# Reading an antibody interface on a DUF739 family protein

The surface our binder covers is a patch of helices and loops on a DUF739 family protein from Dialister, with acidic, polar and hydrophobic side chains. The binder is an antibody Fv with a heavy chain (HC) and a light chain (LC). All structures and binding effects here come from computer prediction, not laboratory measurement.

Target sequence: MRGKERPKFKYDYLRGFIRENFETLANYASFLGISPSTLNDRLNGNTSFTQDDIYKTANFALDRKLTAAEVDLLFFNF

Starting design: VH: QVQLVQSGAEVKKPGASVKVSCKASGYTFTKDSMHWVRQAPGQGLEWMGYINPRDGVAEYNQKFKDRVTMTRDTSTSTVYMELSSLRSEDTAVYYCARDDLKIRSFDYWGQGTLVTVSS VL: DVVMTQSPLSLPVTLGQPASISCRSSQSVLGSFGSNFLHWFQQRPGQSPRRLIYKASKRFSGVPDRFSGSGSGTDFTLKISRVEAEDVGVYYCSQSLHSPRTFGGGTKVEIK

Predicted complex (target, then binder):
């Protein structure tokens, strides 16, 4: 990464995870404690998912913790 | 104390429409999706679709897609299900059910609304 | 649509004895991250359905521990370890992984 550049992550797997475990984007937004428009900004790459967003997902979205590989797939996929 | 209170029984003629209400209380209305499930007399349960009260976006069972509309009013914490072009086969008890956003299962059910379609 | 097949359709049981209800799905309800999206509901005579078990084996708060669920993928079981009079009713399994959500045909538990 150089200067102000940052990677544009692909969220296709996260969108599938949301559909499977939360049904809708609005439900996942509620789970994160953010508005649906804020979630859309994150998914479109306009803003980044925060450490808190990722922590909540990794630890509380399922009845188990996500593995490091799963977190990478959901939030850090290119 | 989560409660889902539905509107009263309705009698309709074939070809009419019915609109059933479900008023939610005891939780943050916009937190969880609301589903509709019907049960014909002496039969099992059939899923009709859901609405997300936060944004009003709905998804319907394809069987009903052209005849069902789900809406909500956040100011009264109420969801509505409207079924049009009624047939005798639509005679059933219609339930609203809250789907817990994390569990993906119905944790609270309304008391049910009998809709009778007489030919 | 995913077909949910329950057996038996009718289950007469003696008070205090165990009961076992089978549910099979025509497609796996095991999600990509290891959760089974299979749930159980109880409908007592004249009442709305009520929650019992979610994600195959987890009891909702307030559900007696005589109810237990097990299974994965396509084959699931609800057990009542010691049937009580209040357990009379129809039990439904349901899947929430695939759209549309679908229910089993129900199992009627009666005291004989």
């Amino acid at each position: 990464m150089r200067g102000k550049e940052r990677p544009k992550f692909k969220y296709d797997y996260l969108r599938g995870f949301i559909r499977e475990n939360f049904e809708t984007l609005a439900n996942y937004a509620s789970f994160l404690g953010i508005s649906p428009s804020t979630l859309n900004d994150r998914l479109n790459g306009n803003t980044s998912f925060t450490q808190d967003d990722i922590y909540k997902t990794a630890n509380f979205a399922l009845d188990r913790k996500l593995t490091a590989a799963e977190v990478d797939l959901l939030f850090f996929n290119f | 104390q989560v409660q889902l209170v539905q509107s009263g029984a309705e009698v309709k003629k074939p070809g009419a429409s019915v609109k059933v209400s479900c008023k939610a209380s005891g939780y943050t209305f916009t937190k969880d999706s609301m589903h509709w499930v019907r049960q014909a007399p002496g039969q099992g349960l059939e899923w009709m679709g859901y609405i997300n009260p936060r944004d009003g976006v709905a998804e319907y069972n394809q069987k009903f897609k052209d005849r069902v509309t789900m809406t909500r009013d956040t100011s009264t914490s109420t969801v509505y299900m409207e079924l049009s072009s009624l047939r005798s086969e639509d005679t059933a008890v219609y339930y609203c059910a809250r789907d817990d956003l994390k569990i993906r299962s119905f944790d609270y059910w309304g008391q049910g609304t009998l809709v009778t379609v007489s030919s | 649509d995913v077909v949910m097949t329950q057996s038996p359709l009718s289950l007469p049981v003696t008070l205090g004895q165990p009961a076992s209800i089978s549910c099979r799905s025509s497609q796996s309800v095991l999600g990509s991250f290891g959760s089974n999206f299979l749930h159980w509901f109880q409908q007592r005579p004249g009442q709305s359905p009520r929650r019992l078990i979610y994600k195959a084996s987890k009891r909702f708060s307030g559900v007696p521990d005589r109810f237990s669920g097990s299974g994965s993928g396509t084959d699931f079981t609800l057990k009542i370890s010691r049937v009580e009079a209040e357990d009379v009713g129809v039990y439904y399994c349901s899947q929430s992984l695939h759209s549309p959500r679908t229910f089993g045909g129900g199992t009627k538990v009666e005291i004989k």

Numbering is sequential along each chain. Binder residues carry HC or LC, and all others belong to the target.

## Design 1

HC Ser33 grazes Glu23 and Asn27, while LC Leu97 rests against Glu20. What is your estimate: does HC S33L + LC L97E strengthen, weaken or preserve binding?

Prediction: Weakens, by this estimate.

No reliable pose emerges. A glutamate beside Glu20 may be repelled, or the leucine may crowd its neighbours. We keep the starting design.

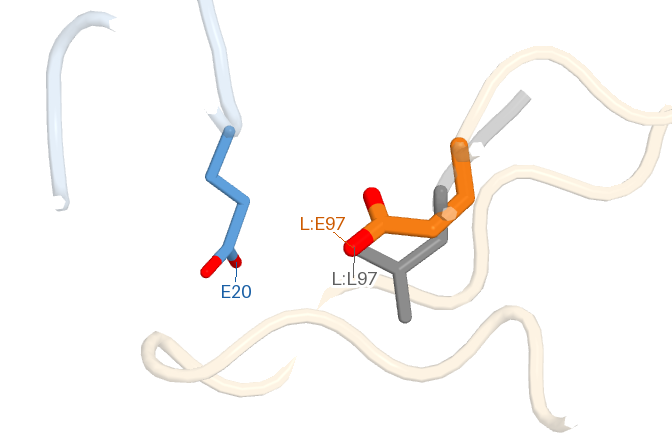
LC L97E beside target Glu20, with the old side chain gray, the new one orange and the target residue blue. The close-ups each come from a single predicted structure, whose polar contacts are dashed; some don't hold up in repeat predictions, and the text doesn't count them.

## Design 2

HC Asp99 sits near the similarly charged Glu23, and the LC Ser32 backbone hydrogen-bonds to Glu20. How would you characterise the effect of HC D99G + LC S32N?

Prediction: Neutral, with modelled binding about the same.

HC Gly99 makes no lasting contact, and LC Asn32 keeps the backbone bond. Removing the like charge is apparently not enough in this pairing, so the starting design stays.

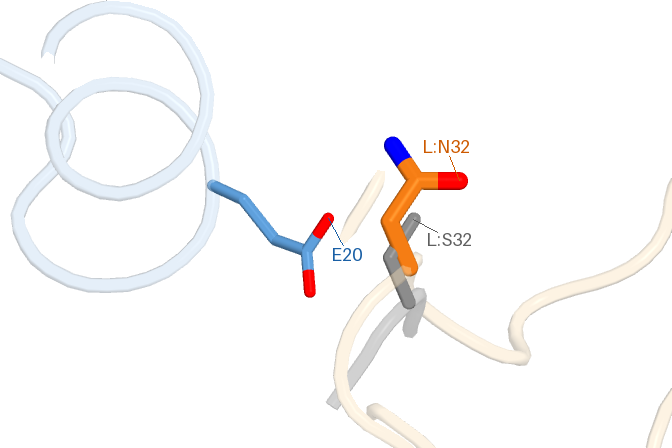
LC S32N beside target Glu20.

## Design 3

HC Asp32 has no stable target contact, whereas LC Phe37 lies against Glu20 and Asn21. Would HC D32F + LC F37L help or hurt?

Prediction: Hurt, as computed.

The pose is uncertain. Leucine may be a poor replacement for the ring's broad face, though the HC substitution could also be responsible. Neither is kept.

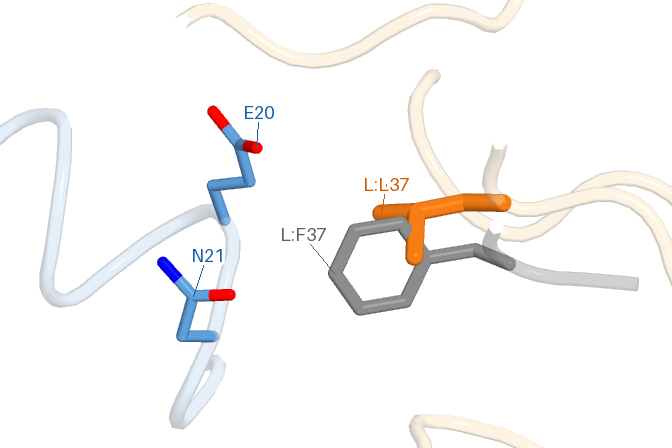
LC F37L with target Glu20 and Asn21.

## Design 4

LC Gly31, in CDR-L1, only brushes Glu20. Can you tell me whether LC G31L tends to improve or spoil binding?

Prediction: It tends to spoil modelled binding.

There is no dependable pose to inspect. Glycine needs little room and permits unusual backbone angles, so leucine may crowd or distort this loop. The starting design stands.

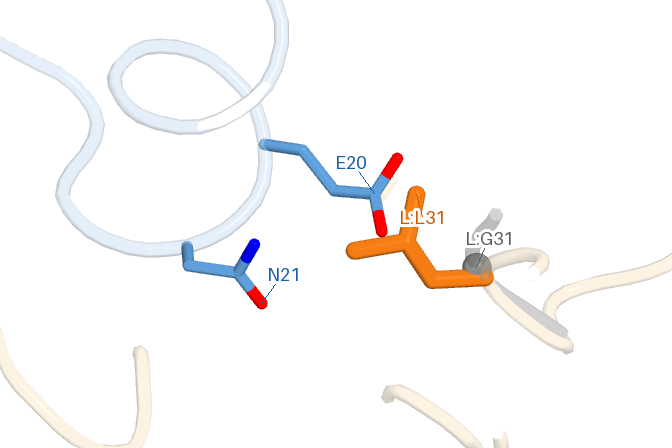
LC G31L laid onto the earlier pose, near target Glu20 and Asn21.

## Design 5

HC Asn52 in CDR-H2 hydrogen-bonds to Thr24 and Asn27, and HC Leu101 in CDR-H3 contacts Phe22, Asn27 and Phe31. If we introduce HC N52T + HC L101N, should we expect improvement?

Prediction: Yes, improvement expected.

HC Thr52 merely skims Thr24, Ala26 and Asn27, and HC Asn101 rests on Asn27. Meanwhile HC Arg54 gains a hydrogen bond to the Ile34 backbone. The loops may settle more favourably, though we cannot credit either substitution alone. This becomes the best design so far.

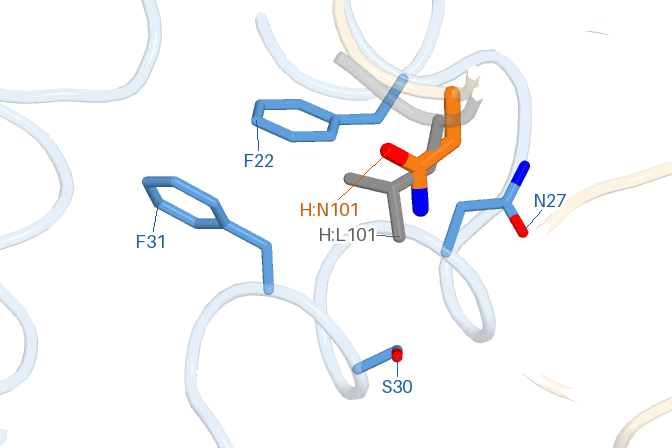
HC L101N with target Phe22, Asn27, Ser30 and Phe31.

## Design 6

HC Ser33 now hydrogen-bonds to Asn27. LC Phe33 nestles among Phe17, Leu62 and Glu70, its backbone bonded to Arg64. Does HC S33Q + LC F33N strengthen, weaken or preserve binding?

Prediction: Weakens greatly, by this estimate.

No trustworthy pose results. A small polar amide probably cannot replace a ring in a largely hydrophobic patch, and glutamine may be too long for the serine's place. Both are dropped.

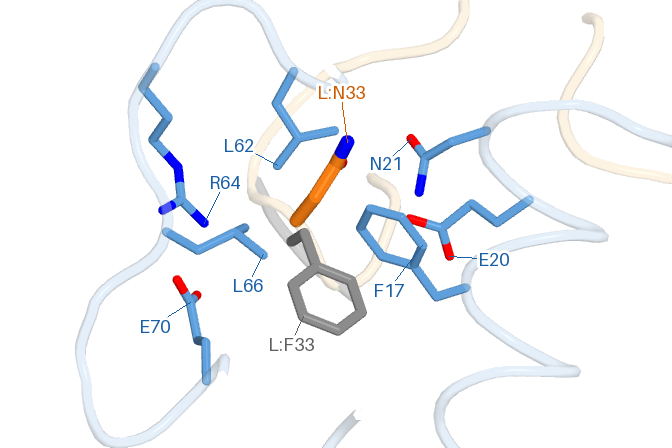
LC F33N laid onto the earlier pose, with target residues including Phe17, Leu62, Arg64 and Glu70.

## Design 7

HC Lys102, in CDR-H3, hydrogen-bonds to the Phe60 backbone. How would you characterise HC K102P?

Prediction: Favourable, as computed binding improves.

Proline fits against Asn21, Phe22 and Ala61, and LC Lys58 gains packing with Asp63. HC Asn101 loses its packing with Asn27, as does HC Arg104 with Phe22. The compact ring likely suits this surface and may stiffen the loop. We carry it forward.

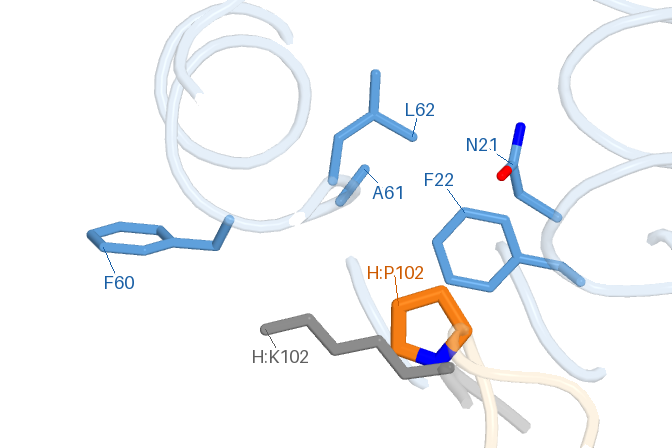
HC K102P with target Asn21, Phe22, Phe60, Ala61 and Leu62.

## Design 8

HC Thr52 lightly touches Thr24, Ala26 and Asn27, and HC Asp55, also in CDR-H2, just reaches Ala26. Would HC T52N + HC D55Y help or hurt?

Prediction: It is expected to hurt.

HC Asn52 hydrogen-bonds to Asn27. HC Tyr55 covers Ala26, Ser30 and Pro36 and bonds to the Ile34 backbone, while HC Arg54 loses its bond there. HC Tyr50 also slips off Thr24, and HC Pro102 off Asn21. The new contacts may displace better ones, and neither substitution stays.

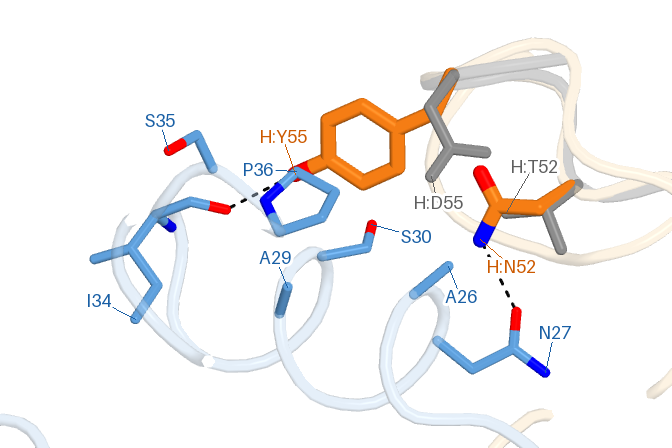
HC T52N + HC D55Y near target Ala26, Asn27, Ser30, Ile34 and Pro36, with the old binder laid onto the new pose.

## Design 9

HC Asp99 in CDR-H3 still faces the negative Glu23, and LC Ser32 in CDR-L1 bonds to Glu20 through its backbone. Should we expect HC D99M + LC S32M to improve the binder?

Prediction: Yes, improvement expected.

HC Met99 lies against Glu23. LC Met32 keeps the backbone bond and adds packing with Tyr13, Phe17 and Glu20. Hydrogen bonds appear from HC Ser33 to Glu23 and from HC Arg54 to Ser30, although HC Asp32 now brings a like charge near Glu23.

Design 2 changes the same positions without benefit, which suggests that added packing matters beyond charge removal. Both methionines join the best design so far.

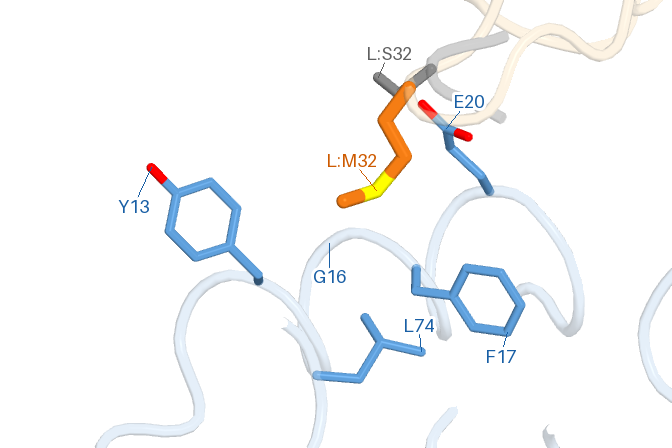
LC S32M with target Tyr13, Gly16, Phe17, Glu20 and Leu74.

## Design 10

HC Thr52 skims Thr24, Ala26 and Asn27. HC Arg54 hydrogen-bonds to Ser30 and the Ile34 backbone and leans on Pro36. Does HC T52N + HC R54Q strengthen, weaken or preserve binding?

Prediction: Weakens sharply, by this estimate.

HC Asn52 bonds to Thr24 and Asn27, but HC Gln54 scarcely reaches Ala26 and Pro36. HC Glu59 loses its salt bridge to Arg19, and HC Met99 its packing with Glu23. Losing arginine's reach plausibly contributes. We discard the pair.

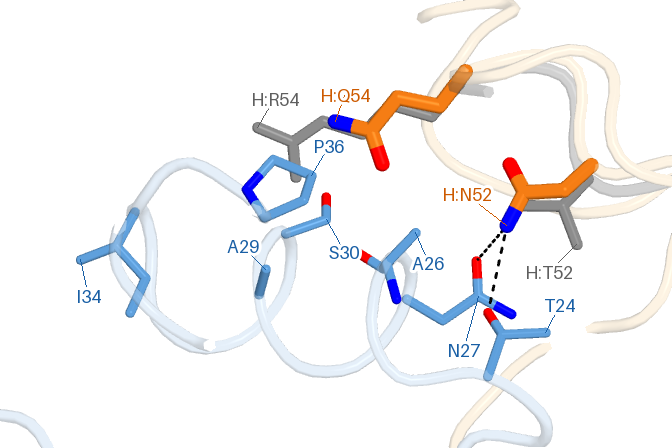
HC T52N + HC R54Q near target Thr24, Asn27, Ser30, Ile34 and Pro36.

## Design 11

HC Tyr50 rests on Thr24, and HC Asp55 grazes Ala26. How would you characterise HC Y50H + HC D55Y?

Prediction: Neutral, with computed binding essentially unaltered.

HC His50 and HC Thr52 hydrogen-bond to Asn27. HC Tyr55 spreads over Ala29, Ser30, Ser35 and Pro36 and bonds to the Ile34 backbone. However, HC Ser33 loses its bonds to Glu23 and Asn27. Gains and losses may cancel, and Design 9 remains the best design so far.

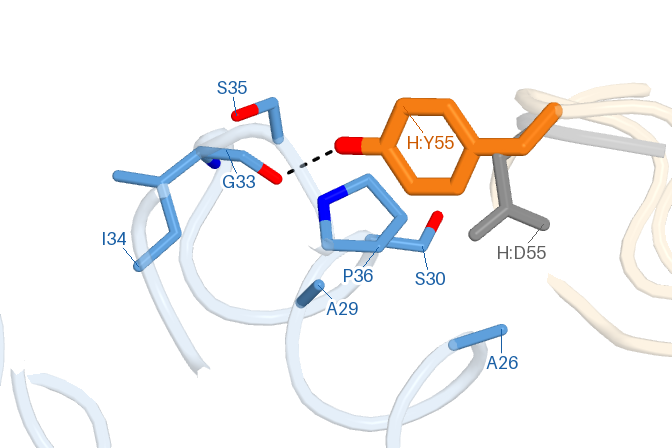
HC D55Y near target Ala29, Ser30, Ile34, Ser35 and Pro36, with the old binder laid onto the new pose.

## Design 12

HC Arg54 engages Ser30, Ile34 and Pro36, while HC Pro102 sits against Asn21, Phe22 and Ala61. Would HC R54Q + HC P102R help or hurt?

Prediction: Hurt badly, as modelled.

HC Gln54 only brushes Ala26, Ser30 and Pro36. HC Arg102 trades proline's packing for hydrogen bonds to the Phe60 and Leu62 backbones, recalling the less favoured lysine. Both substitutions may cost something, and neither is kept.

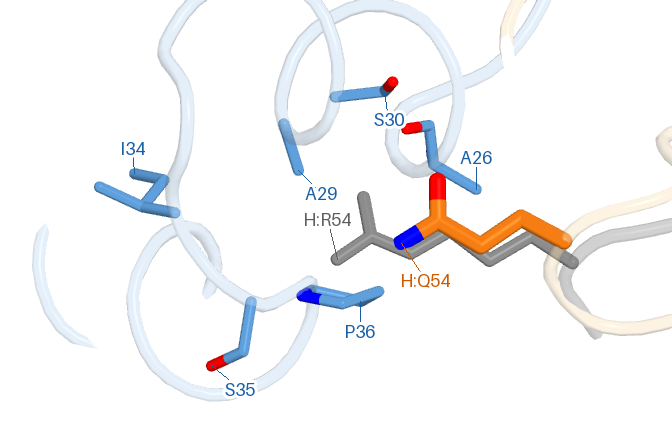
HC R54Q near target Ala26, Ser30, Ile34 and Pro36.

## Design 13

HC Arg54 holds Ser30, Ile34 and Pro36, while neighbouring HC Asp55 hardly meets Ala26. Does HC R54Q + HC D55Y tend to improve or spoil binding?

Prediction: It tends to spoil modelled binding severely.

HC Gln54 touches and hydrogen-bonds to Ser30, and HC Tyr55 covers Ser30 and Pro36 and bonds to the Ile34 backbone. Elsewhere, HC Ser33 loses its bond to Asn27, and HC Asn101 its bond to the Phe22 backbone. Reaching arginine's partners by other means is apparently insufficient. We stay with Design 9.

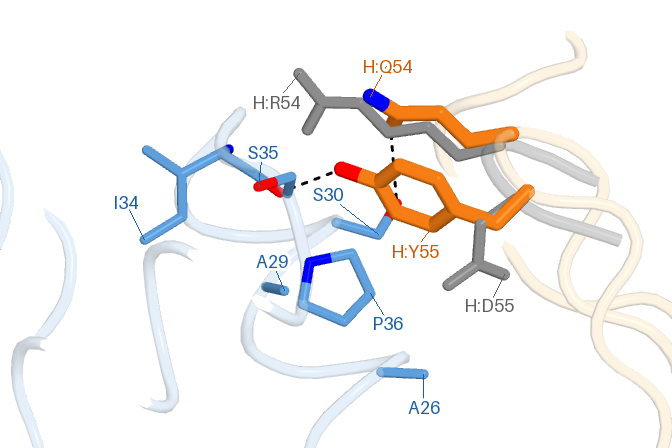
HC R54Q + HC D55Y near target Ser30, Ile34 and Pro36, with the old binder laid onto the new pose.

## Design 14

HC Asp55 skims Ala26, and HC Pro102 contacts Asn21, Phe22 and Ala61. If we introduce HC D55Y + HC P102R, should we expect improvement?

Prediction: No, expect a large decline.

HC Tyr55 makes the contacts seen in Design 11. HC Arg102 lies against Leu62 and bonds to the Leu62 and Asp63 backbones, while HC Ser33 releases Glu23 and Asn27. Losing proline's fit may matter, but the effects cannot be separated here. Both are dropped.

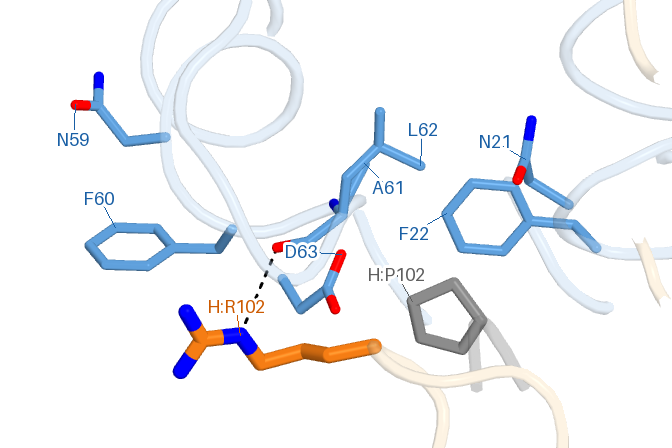
HC P102R near target Asn21, Phe22, Ala61, Leu62 and Asp63.

## Design 15

HC Asp55 has only its glancing contact with Ala26. Does HC D55Y alone strengthen, weaken or preserve binding?

Prediction: Weakens greatly, by this estimate.

Tyrosine rests on Ser30 and Pro36 and bonds to the Ile34 backbone, and HC Ser33 again loses its bonds to Glu23 and Asn27. The bulky ring may shift the binder. Yet Design 11 loses those same bonds without penalty, perhaps because HC His50 compensates, so the contacts do not fully explain the result. The aspartate stays.

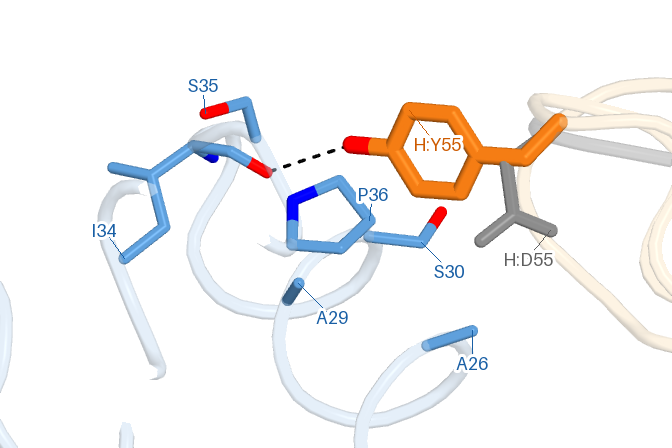
HC D55Y near target Ala26, Ser30, Ile34 and Pro36, with the old binder laid onto the new pose.

## What does this target want?

The overall best is Design 9, carrying HC N52T + HC D99M + HC L101N + HC K102P + LC S32M. It is predicted to bind far better than the starting design, with a confidently modelled interface.

Final design: VH: QVQLVQSGAEVKKPGASVKVSCKASGYTFTKDSMHWVRQAPGQGLEWMGYITPRDGVAEYNQKFKDRVTMTRDTSTSTVYMELSSLRSEDTAVYYCARMDNPIRSFDYWGQGTLVTVSS VL: DVVMTQSPLSLPVTLGQPASISCRSSQSVLGMFGSNFLHWFQQRPGQSPRRLIYKASKRFSGVPDRFSGSGSGTDFTLKISRVEAEDVGVYYCSQSLHSPRTFGGGTKVEIK

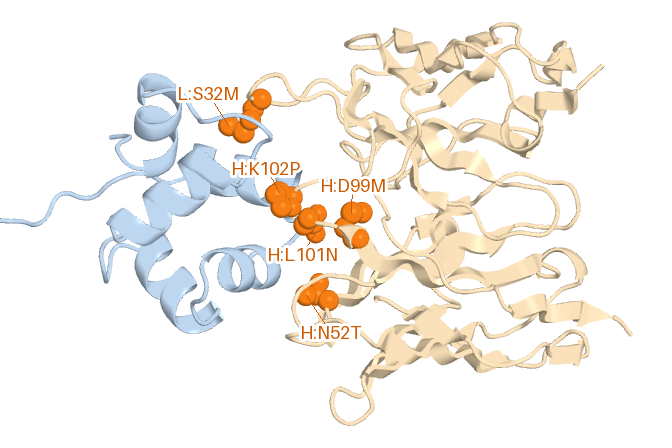
The final complex, with the target pale blue, the binder pale orange and the side chains that differ from the start as orange spheres.

The predictions favour surrounding Glu23 with positive charges and hydrogen-bond donors. HC Arg104 and LC Arg101 form salt bridges to it, and HC Ser33, HC His35 and HC Asn101 supply hydrogen bonds. Elsewhere, HC Glu59 pairs with Arg19 and LC Lys58 with Asp63, though no design tests these pairs directly.

They also favour hydrophobic side chains around Phe17, supplied by LC Met32 and LC Phe33, and a compact HC Pro102 against Asn21, Phe22 and Ala61. A long donor, HC Arg54, appears to suit Ser30 and the Ile34 backbone. HC Thr52 with HC Asn101, and HC Met99 with LC Met32, are supported as pairs.

The predictions argue against leucine at LC 31 and an uncompensated tyrosine at HC 55. Paired substitutions also caution, less certainly, against enlarging HC Ser33, shortening HC Arg54, putting arginine at HC 102, removing the rings of LC Phe33 or LC Phe37, and placing an acid beside Glu20. Judge each new contact together with what it disturbs elsewhere.